# Nanobody replacements at the interface with a peptidase C39 domain-containing protein

The target is a peptidase C39 domain-containing protein.

Target sequence: MLKVKPFRQETGYCGPASLKMVFNYYGVTKSEKELVRLTDCTLDRGVEAHRLLQAARDLGFDGFIKDFTEFEEVRKQVKERQTPVIVDWFSEDDGHYSVVVDIDEENIYLLDPEIGYVRAMRLKKFYRVWFDFPGDFLKSSDDLTIRRMMVIYPTNKE

Starting nanobody sequence: QVQLQESGGGLVQAGGSLRLSCTTSGRTDDIFIMSWFRQAPGEEREFVGAIFIEGDKKDYADSVKGRFTISRDNAKNTFYLQMNSLKTEDTAVYYCAAFWLSESSPPDYSFYWGQGTQVTVSS

The predicted pose of the binder on its target:
């Protein structure tokens, strides 16, 4: 299990909170409030993944967003590369960001900023809810975000 | 893999009520979100409301909030749209739509649409 320091979000700030935890894993401390400002996160809409990535780039990190991710790619990042992964998934009634800190043959382990500790989910269950969409309701299949992962890592000063 | 059929449309006076039905058949266990949309002549389809099956959460467009209610009857494989305090602006063809999510690995993500039912609200 990756040693990511838990952090419990303020309401609506799961994106900035997840980014804060990833930065902390790499020895960089940023407040949730600063990250909310830099990502333009709002209580109504949360934050788009590209805004999280841009904020990371502005702070000396790099990364990528990948859709249609399979669990083997998550295993490669978390188990082989020792890189935490941000996932965007549907938590019963709304889209949500969490940090993957471990994965085995049965479970994915999410450091969930809503509760401030690690939760385990069955891979089969997570695979079904690993989607999101913008706004309060789904209008079209074109709006779906399917199995999105975001990988953020420190980069050289080049 | 899923068929949807709306029914219950018709002519109603403003202030009246109507209940629409969306009867589902086929692989209905895999429906994750059931939504209602409407389309007035010359306009784009507009979201009306949705029910999220697993959490039983319901969301509504602001224009219908407090007047429309979504419910379901699992024994009949049917979803309902109860429309109260109808206005002439509610005149449209109403569609149900299912976000279908297979239990396969990987999951198949699909949208299925009904054929629509006409609701006409007279002043």
């Amino acid at each position: 299990m990756l040693k990511v320091k838990p952090f419990r979000q303020e309401t609506g700030y799961c994106g900035p909170a997840s980014l804060k935890m990833v930065f902390n894993y790499y020895g960089v401390t940023k407040s949730e409030k600063e990250l909310v400002r830099l990502t333009d996160c709002t209580l109504d809409r949360g934050v788009e993944a590209h805004r999280l990535l841009q904020a990371a780039r502005d702070l000396g990190f790099d990364g990528f967003i990948k859709d249609f991710t399979e669990f083997e790619e998550v295993r490669k990042q978390v188990k082989e590369r020792q890189t935490p992964v941000i996932v965007d998934w549907f938590s019963e009634d709304d889209g949500h960001y969490s940090v993957v800190v471990d994965i085995d043959e049965e479970n994915i382990y999410l450091l969930d900023p809503e509760i401030g500790y690690v939760r385990a989910m069955r891979l089969k269950k997570f695979y079904r809810v690993w989607f999101d969409f913008p706004g309060d309701f789904l209008k079209s299949s074109d709006d779906l975000t399917i199995r999105r992962m975001m990988v953020i890592y420190p980069t050289n000063k080049e | 893999q899923v068929q949807l059929q709306e029914s219950g449309g018709g002519l109603v006076q403003a202030g009246g009520s109507l209940r629409l039905s969306c009867t589902t058949s086929g692989r209905t266990d895999d429906i994750f979100i059931m939504s209602w949309f409407r389309q007035a002549p010359g306009e784009e389809r507009e979201f009306v409301g949705a029910i999220f099956i697993e959490g039983d959460k319901k969301d509504y467009a602001d224009s219908v909030k407090g007047r429309f209610t979504i419910s379901r009857d699992n024994a009949k494989n049917t979803f309902y749209l109860q429309m109260n305090s109808l206005k002439t602006e509610d005149t449209a063809v109403y569609y149900c739509a299912a976000f279908w999510l297979s239990e396969s690995s990987p999951p198949d993500y699909s949208f299925y649409w009904g054929q629509g039912t006409q609701v006409t609200v007279s002043s």

All structures and outcomes are computed rather than measured, with each effect drawn from a comparison of predicted interfaces.

## CDR1 and CDR3 around target Arg128 and Phe131

Step 1 puts leucine in place of the binder's Glu103 (numbered sequentially), in CDR3. Against the starting design, the initial baseline, the predicted binding outcome is a loss. Glu103 only grazes target Arg128, and the variant cannot be placed reliably on the target. Removing a negative charge near arginine may matter, but so faint a contact explains little.

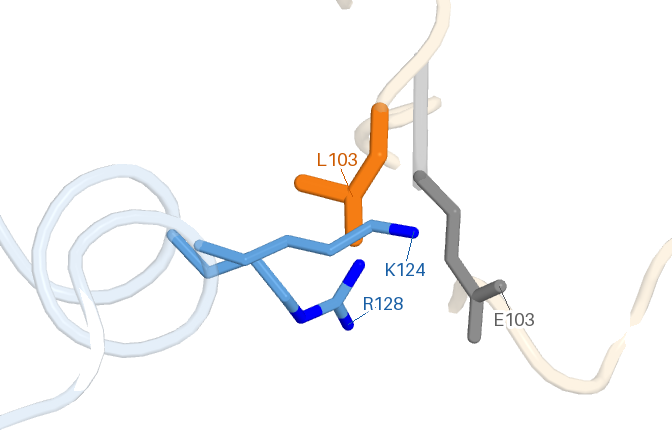
Leucine (orange) in place of Glu103 (gray), overlaid on the baseline pose, with target Lys124 and Arg128 in blue. In every panel, a dashed line is a polar contact in that particular model; the text counts only contacts that most of the models share.

Step 2 introduces glutamine in place of Phe32 and methionine in place of Ile33, both in CDR1, with aspartate in place of Ser102 in CDR3, and predicted binding declines. In the baseline, Phe32 rests against target Phe131, Ile33 brushes target Phe133, and the Ser102 backbone hydrogen-bonds to target Arg128. The variant has no dependable pose, so the loss of aromatic packing is only one possible cause.

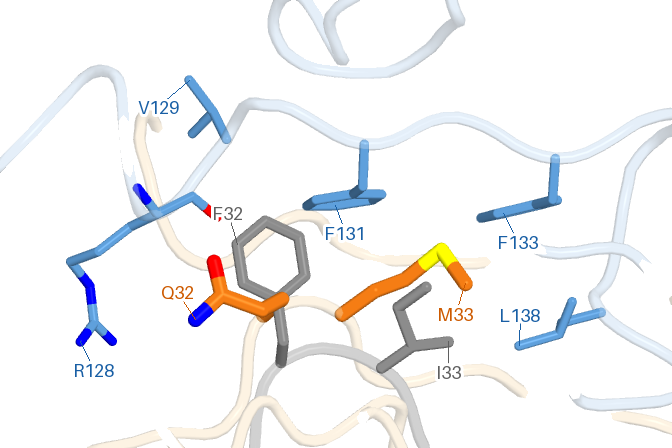
Glutamine in place of Phe32 and methionine in place of Ile33, with target Arg128, Phe131 and Phe133.

In step 3, with tyrosine in place of Phe99, aspartate in place of Leu101 and tryptophan in place of Tyr109, modelled affinity moves downward. In the baseline's CDR3, Phe99 meets target Phe131, Leu138 and Leu144, Leu101 lies against target Arg128, and Tyr109 against target Ile146. Added polarity and bulk may suit this largely nonpolar surface poorly, though no reliable pose emerges to show it.

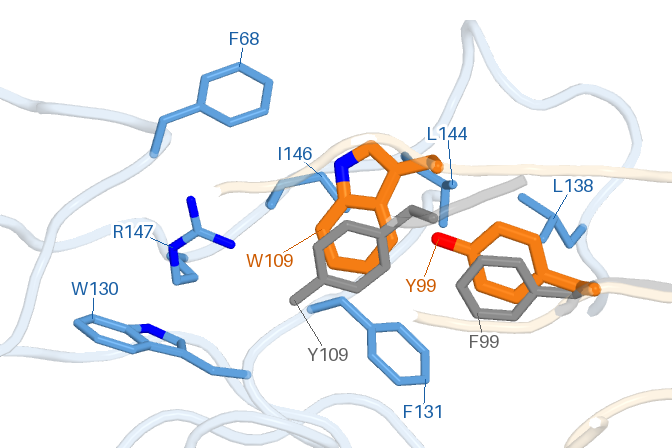
Tyrosine in place of Phe99 and tryptophan in place of Tyr109, overlaid on the baseline pose, with target Phe131, Leu138, Leu144 and Ile146.

Carrying methionine in place of Phe32 and isoleucine in place of Leu101, the predicted complex of step 4 appears far more stable than the baseline. Ile101 retains the packing and backbone hydrogen bond to target Arg128 and also reaches target Phe131, which position 32 gives up for a glancing contact with that arginine. Binder Asp30 and Glu54 gain salt bridges to target Arg128 and Lys125, respectively, and binder Tyr109 gains a hydrogen bond to target Arg147. The loops seem to settle differently, though neither replacement can be credited alone. Both enter the baseline.

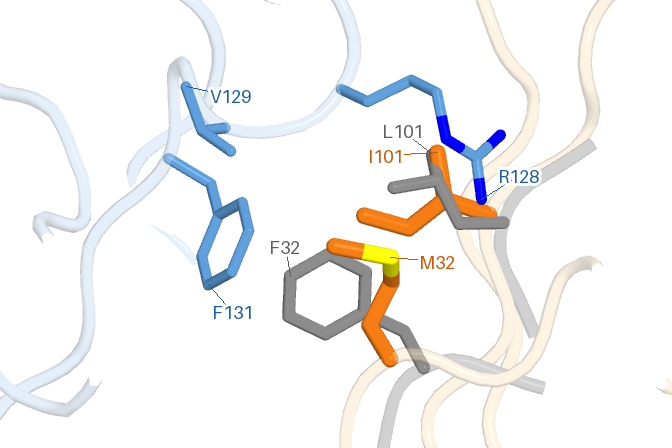
Methionine in place of Phe32 and isoleucine in place of Leu101, with target Arg128, Val129 and Phe131.

Step 5, leucine in place of Phe99, leads to a predicted affinity gain and is carried forward. Leucine touches the same target residues as the ring did: Phe131, Leu138 and Leu144. Binder Met32, Ile33 and Pro106 gain packing against target Phe131, Phe90 and Arg147, respectively. The smaller side chain may let its neighbours fit more closely, outweighing the loss of salt bridges from binder Asp30 and Lys57 and of the Ile101 backbone hydrogen bond.

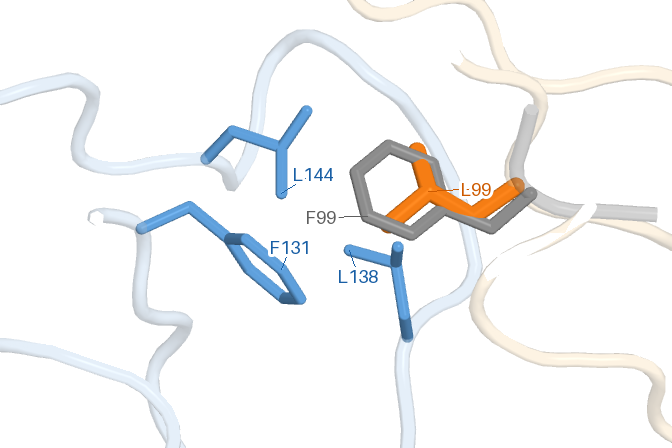
Leucine in place of Phe99, with target Phe131, Leu138 and Leu144.

For step 6, valine in place of Ile33, the computed binding outcome relative to the baseline is a loss. Isoleucine reaches from CDR1 to target Phe90, Phe131 and Phe133, whereas valine holds no lasting contact. Although similarly branched and nonpolar, it is probably too short for this aromatic cluster.

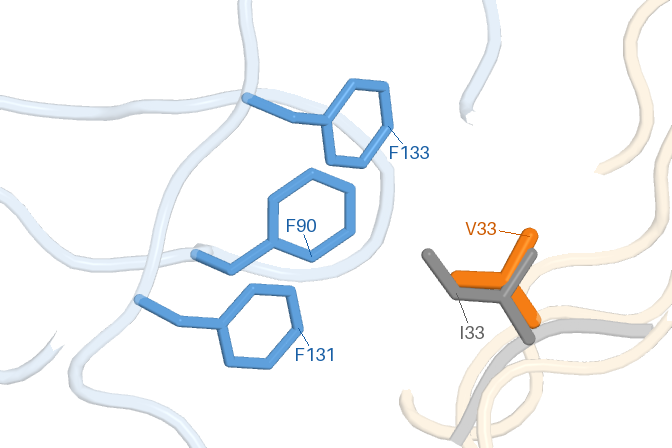
Valine in place of Ile33, with target Phe90, Phe131 and Phe133.

Step 7 introduces glutamate in place of Ile101, and the result is a steep decline in predicted binding. Glutamate keeps the packing against target Arg128 and adds a salt bridge to it. However, binder Ile33 leaves target Phe90, and binder Trp113 loses its hydrogen bond to the backbone of target Lys139. The charge pair apparently cannot repay the cost of a carboxylate beside a hydrophobic patch.

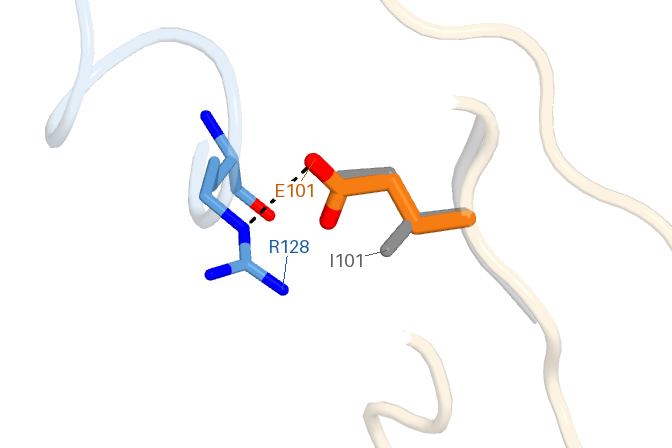
Glutamate in place of Ile101, with target Arg128.

## The target's Leu138–Ser141 loop and other CDR contacts

In step 8, with valine in place of Ile33, histidine in place of Phe52 and leucine in place of Phe111, expected affinity moves sharply downward. The baseline's Phe52, in CDR2, lies against target Phe90 and Asp93, while its Phe111, in CDR3, spans target Leu138 through Ser141. No trustworthy pose is found. Valine is already unfavorable alone, and the shares of the other replacements cannot be separated.

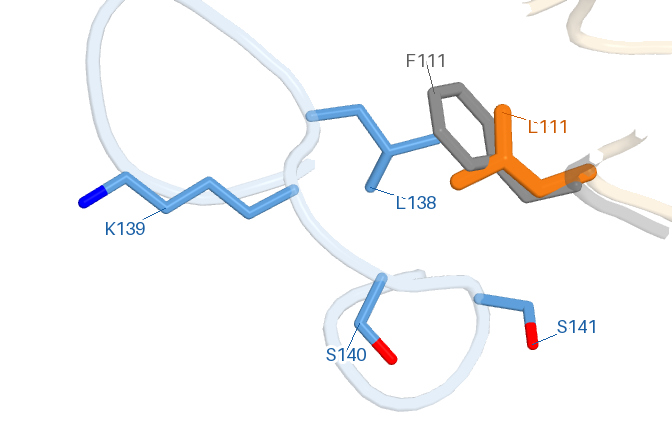
Leucine in place of Phe111, with target Leu138, Lys139, Ser140 and Ser141.

Carrying valine in place of Ile33, asparagine in place of Ser105 and leucine in place of Phe111, the modelled complex of step 9 appears far less stable than the baseline. In CDR3, Asn105 packs against and hydrogen-bonds to target Tyr127, which serine only skims. Yet Val33 again loses its aromatic partners, and Leu111 no longer reaches target Lys139 or Ser141. The lost packing plausibly outweighs the new bond.

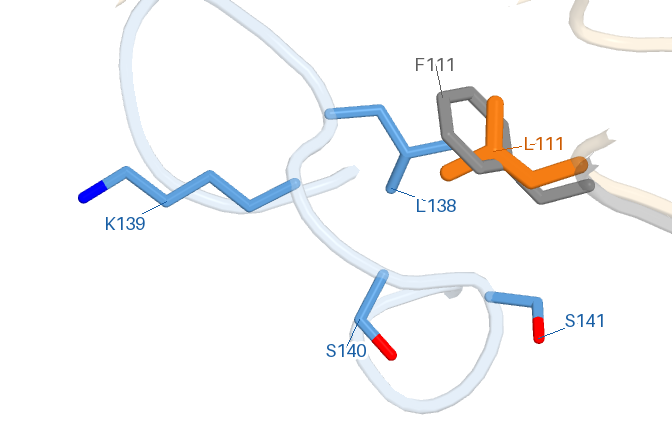
Leucine in place of Phe111, beside target Leu138 through Ser141.

Step 10 combines aspartate in place of Leu99, methionine in place of Pro106 and asparagine in place of Phe111, giving a large predicted affinity loss. The variant's position on the target is uncertain. Polar groups replace two hydrophobic partners of target Leu138, and CDR3 loses a rigid proline that touches target Glu70, Tyr127 and Arg147. Any of these changes could contribute.

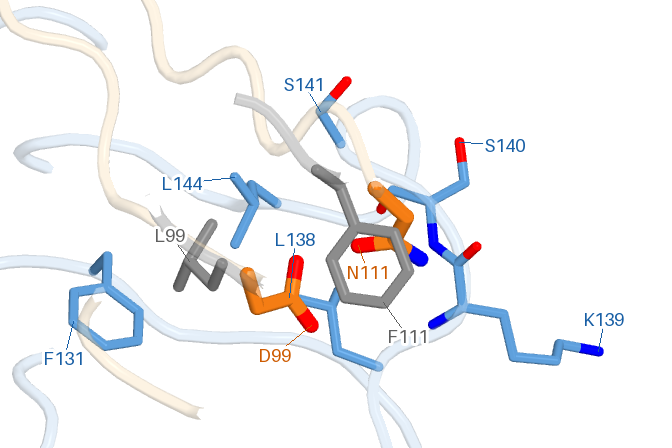
Aspartate in place of Leu99 and asparagine in place of Phe111, overlaid on the baseline pose, with target Phe131, Leu138, Ser140 and Leu144.

For step 11, isoleucine in place of Phe111, the predicted binding outcome against the baseline is a loss. Isoleucine keeps target Leu138, Ser140 and Ser141 but misses Lys139, and binder Leu99 parts from target Leu144. Although some contacts with target Arg128 return, a broad ring seems to cover this loop better than a branched chain.

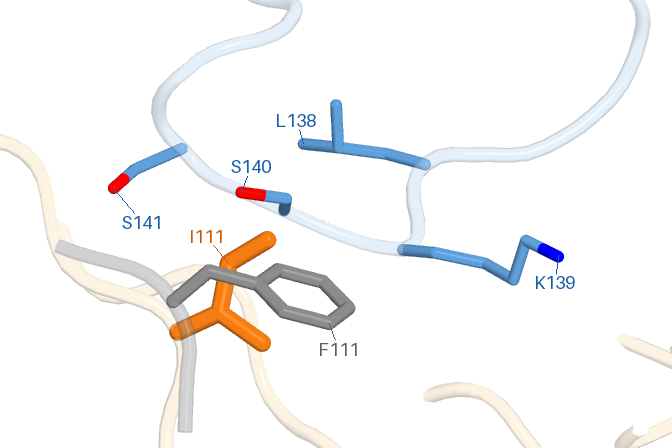
Isoleucine in place of Phe111, with target Leu138 through Ser141.

## CDR2, the middle of CDR3 and neighbouring positions

Step 12 introduces lysine in place of Gly55 and tyrosine in place of Pro107, and computed binding declines steeply. In CDR2, Lys55 lies against target Glu92, which glycine scarcely reaches, but it also brings its positive charge near target Lys125. Tyr107 hydrogen-bonds to target Glu70 while giving up proline's packing against target Tyr127 and backbone hydrogen bond to target Arg147. Charge repulsion, a reshaped CDR3 or both may be responsible.

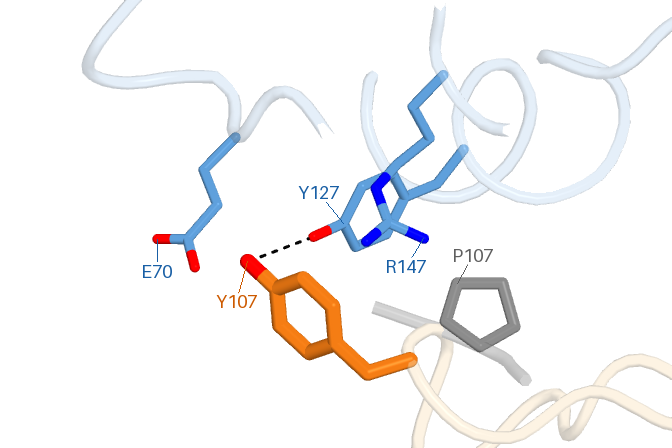
Tyrosine in place of Pro107, with target Glu70, Tyr127 and Arg147.

In step 13, with leucine in place of Glu103, arginine in place of Pro107 and histidine in place of Tyr109, predicted affinity moves upward, and all three join the baseline. Leu103 meets target Tyr127, where glutamate had no stable contact, and Arg107 shifts to target Phe68. His109 also touches that ring and keeps target Leu144 and Ile146, although tyrosine's hydrogen bonds to the target backbone disappear. Binder Ile101 trades target Arg128 for Phe131 and Ile146, suggesting a more nonpolar fit for CDR3. Because Leu103 alone is unfavorable in step 1, its effect may depend on the surrounding sequence.

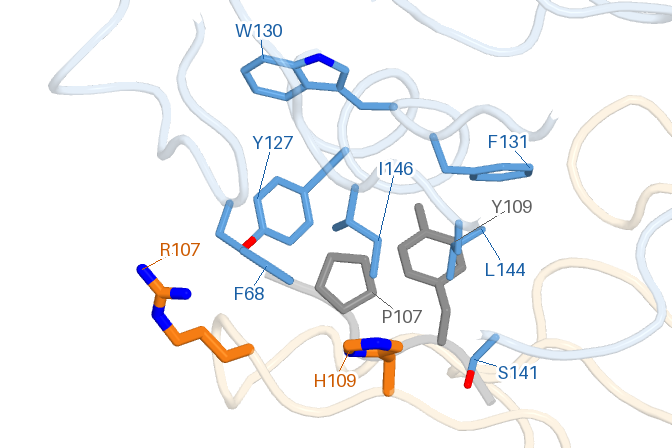
Arginine in place of Pro107 and histidine in place of Tyr109, with target Phe68, Tyr127, Leu144 and Ile146.

Carrying arginine in place of Lys57, tyrosine in place of His109 and leucine in place of Phe111, the predicted complex of step 14 appears about as stable as the baseline, which is retained. In CDR2, Arg57 keeps lysine's packing against target Glu92 and Asp93 and adds hydrogen bonds to their backbone. Tyr109 picks up target Ser141, while Leu111 loses it along with target Lys139. These gains and losses may cancel.

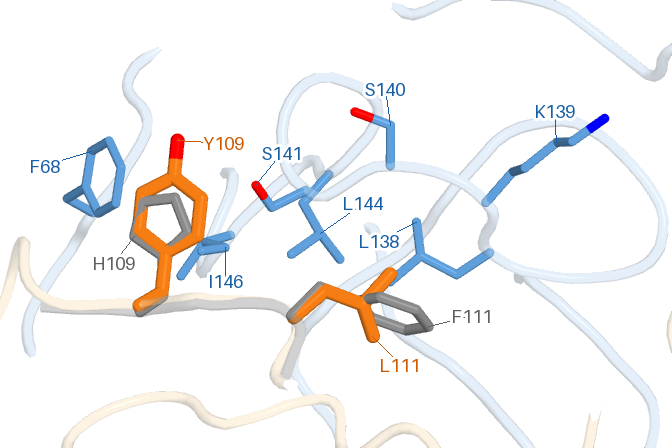
Tyrosine in place of His109 and leucine in place of Phe111, with target Phe68, Leu138, Ser141 and Ile146.

Step 15, glutamate in place of Met32 with arginine in place of Lys57, yields a large predicted affinity loss. Met32 lies against target Arg128 and Phe131 in the baseline, and the variant adopts no convincing pose. Since Arg57 is accommodated in step 14, a charge beside target Phe131 is the likelier cause, although it is not tested alone.

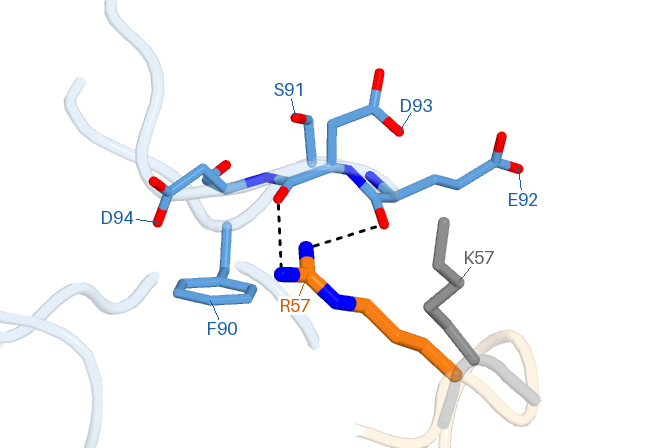
Arginine in place of Lys57, with target Phe90, Glu92 and Asp93.

## The interface as a whole

The best design carries Met32, Leu99, Ile101, Leu103, Arg107 and His109, from steps 4, 5 and 13. Its interface is modelled with confidence, and its predicted binding is far better than that of the starting nanobody.

Final sequence: QVQLQESGGGLVQAGGSLRLSCTTSGRTDDIMIMSWFRQAPGEEREFVGAIFIEGDKKDYADSVKGRFTISRDNAKNTFYLQMNSLKTEDTAVYYCAALWISLSSPRDHSFYWGQGTQVTVSS

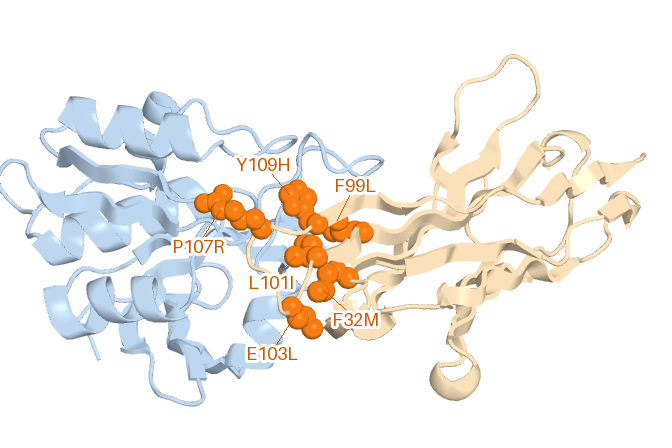
The final complex, with the target in pale blue, the binder in pale orange and side chains that differ from the start as orange spheres.

The predictions favor nonpolar coverage of the target surface formed by Phe131, Phe133, Leu138, Leu144 and Ile146. On the binder, this means isoleucine over valine at 33, leucine over phenylalanine at 99, and Met32 together with Ile101. Phenylalanine at 111 covers target Leu138 through Ser141 most fully. Binder Leu103, Arg107 and His109 are favored as a set, contacting target Tyr127 and Phe68. Binder Phe52 meets target Phe90, and framework Phe37 and Phe47 meet target Phe137, though none of these is varied alone.

The predictions disfavor designs with acidic side chains at binder positions 32, 99 or 101, with only 101 tested in isolation. A positive charge near target Lys125 is also suspect. New salt bridges and hydrogen bonds bring no predicted gain in the variants that give up packing at binder positions 33 or 111 without adding enough elsewhere.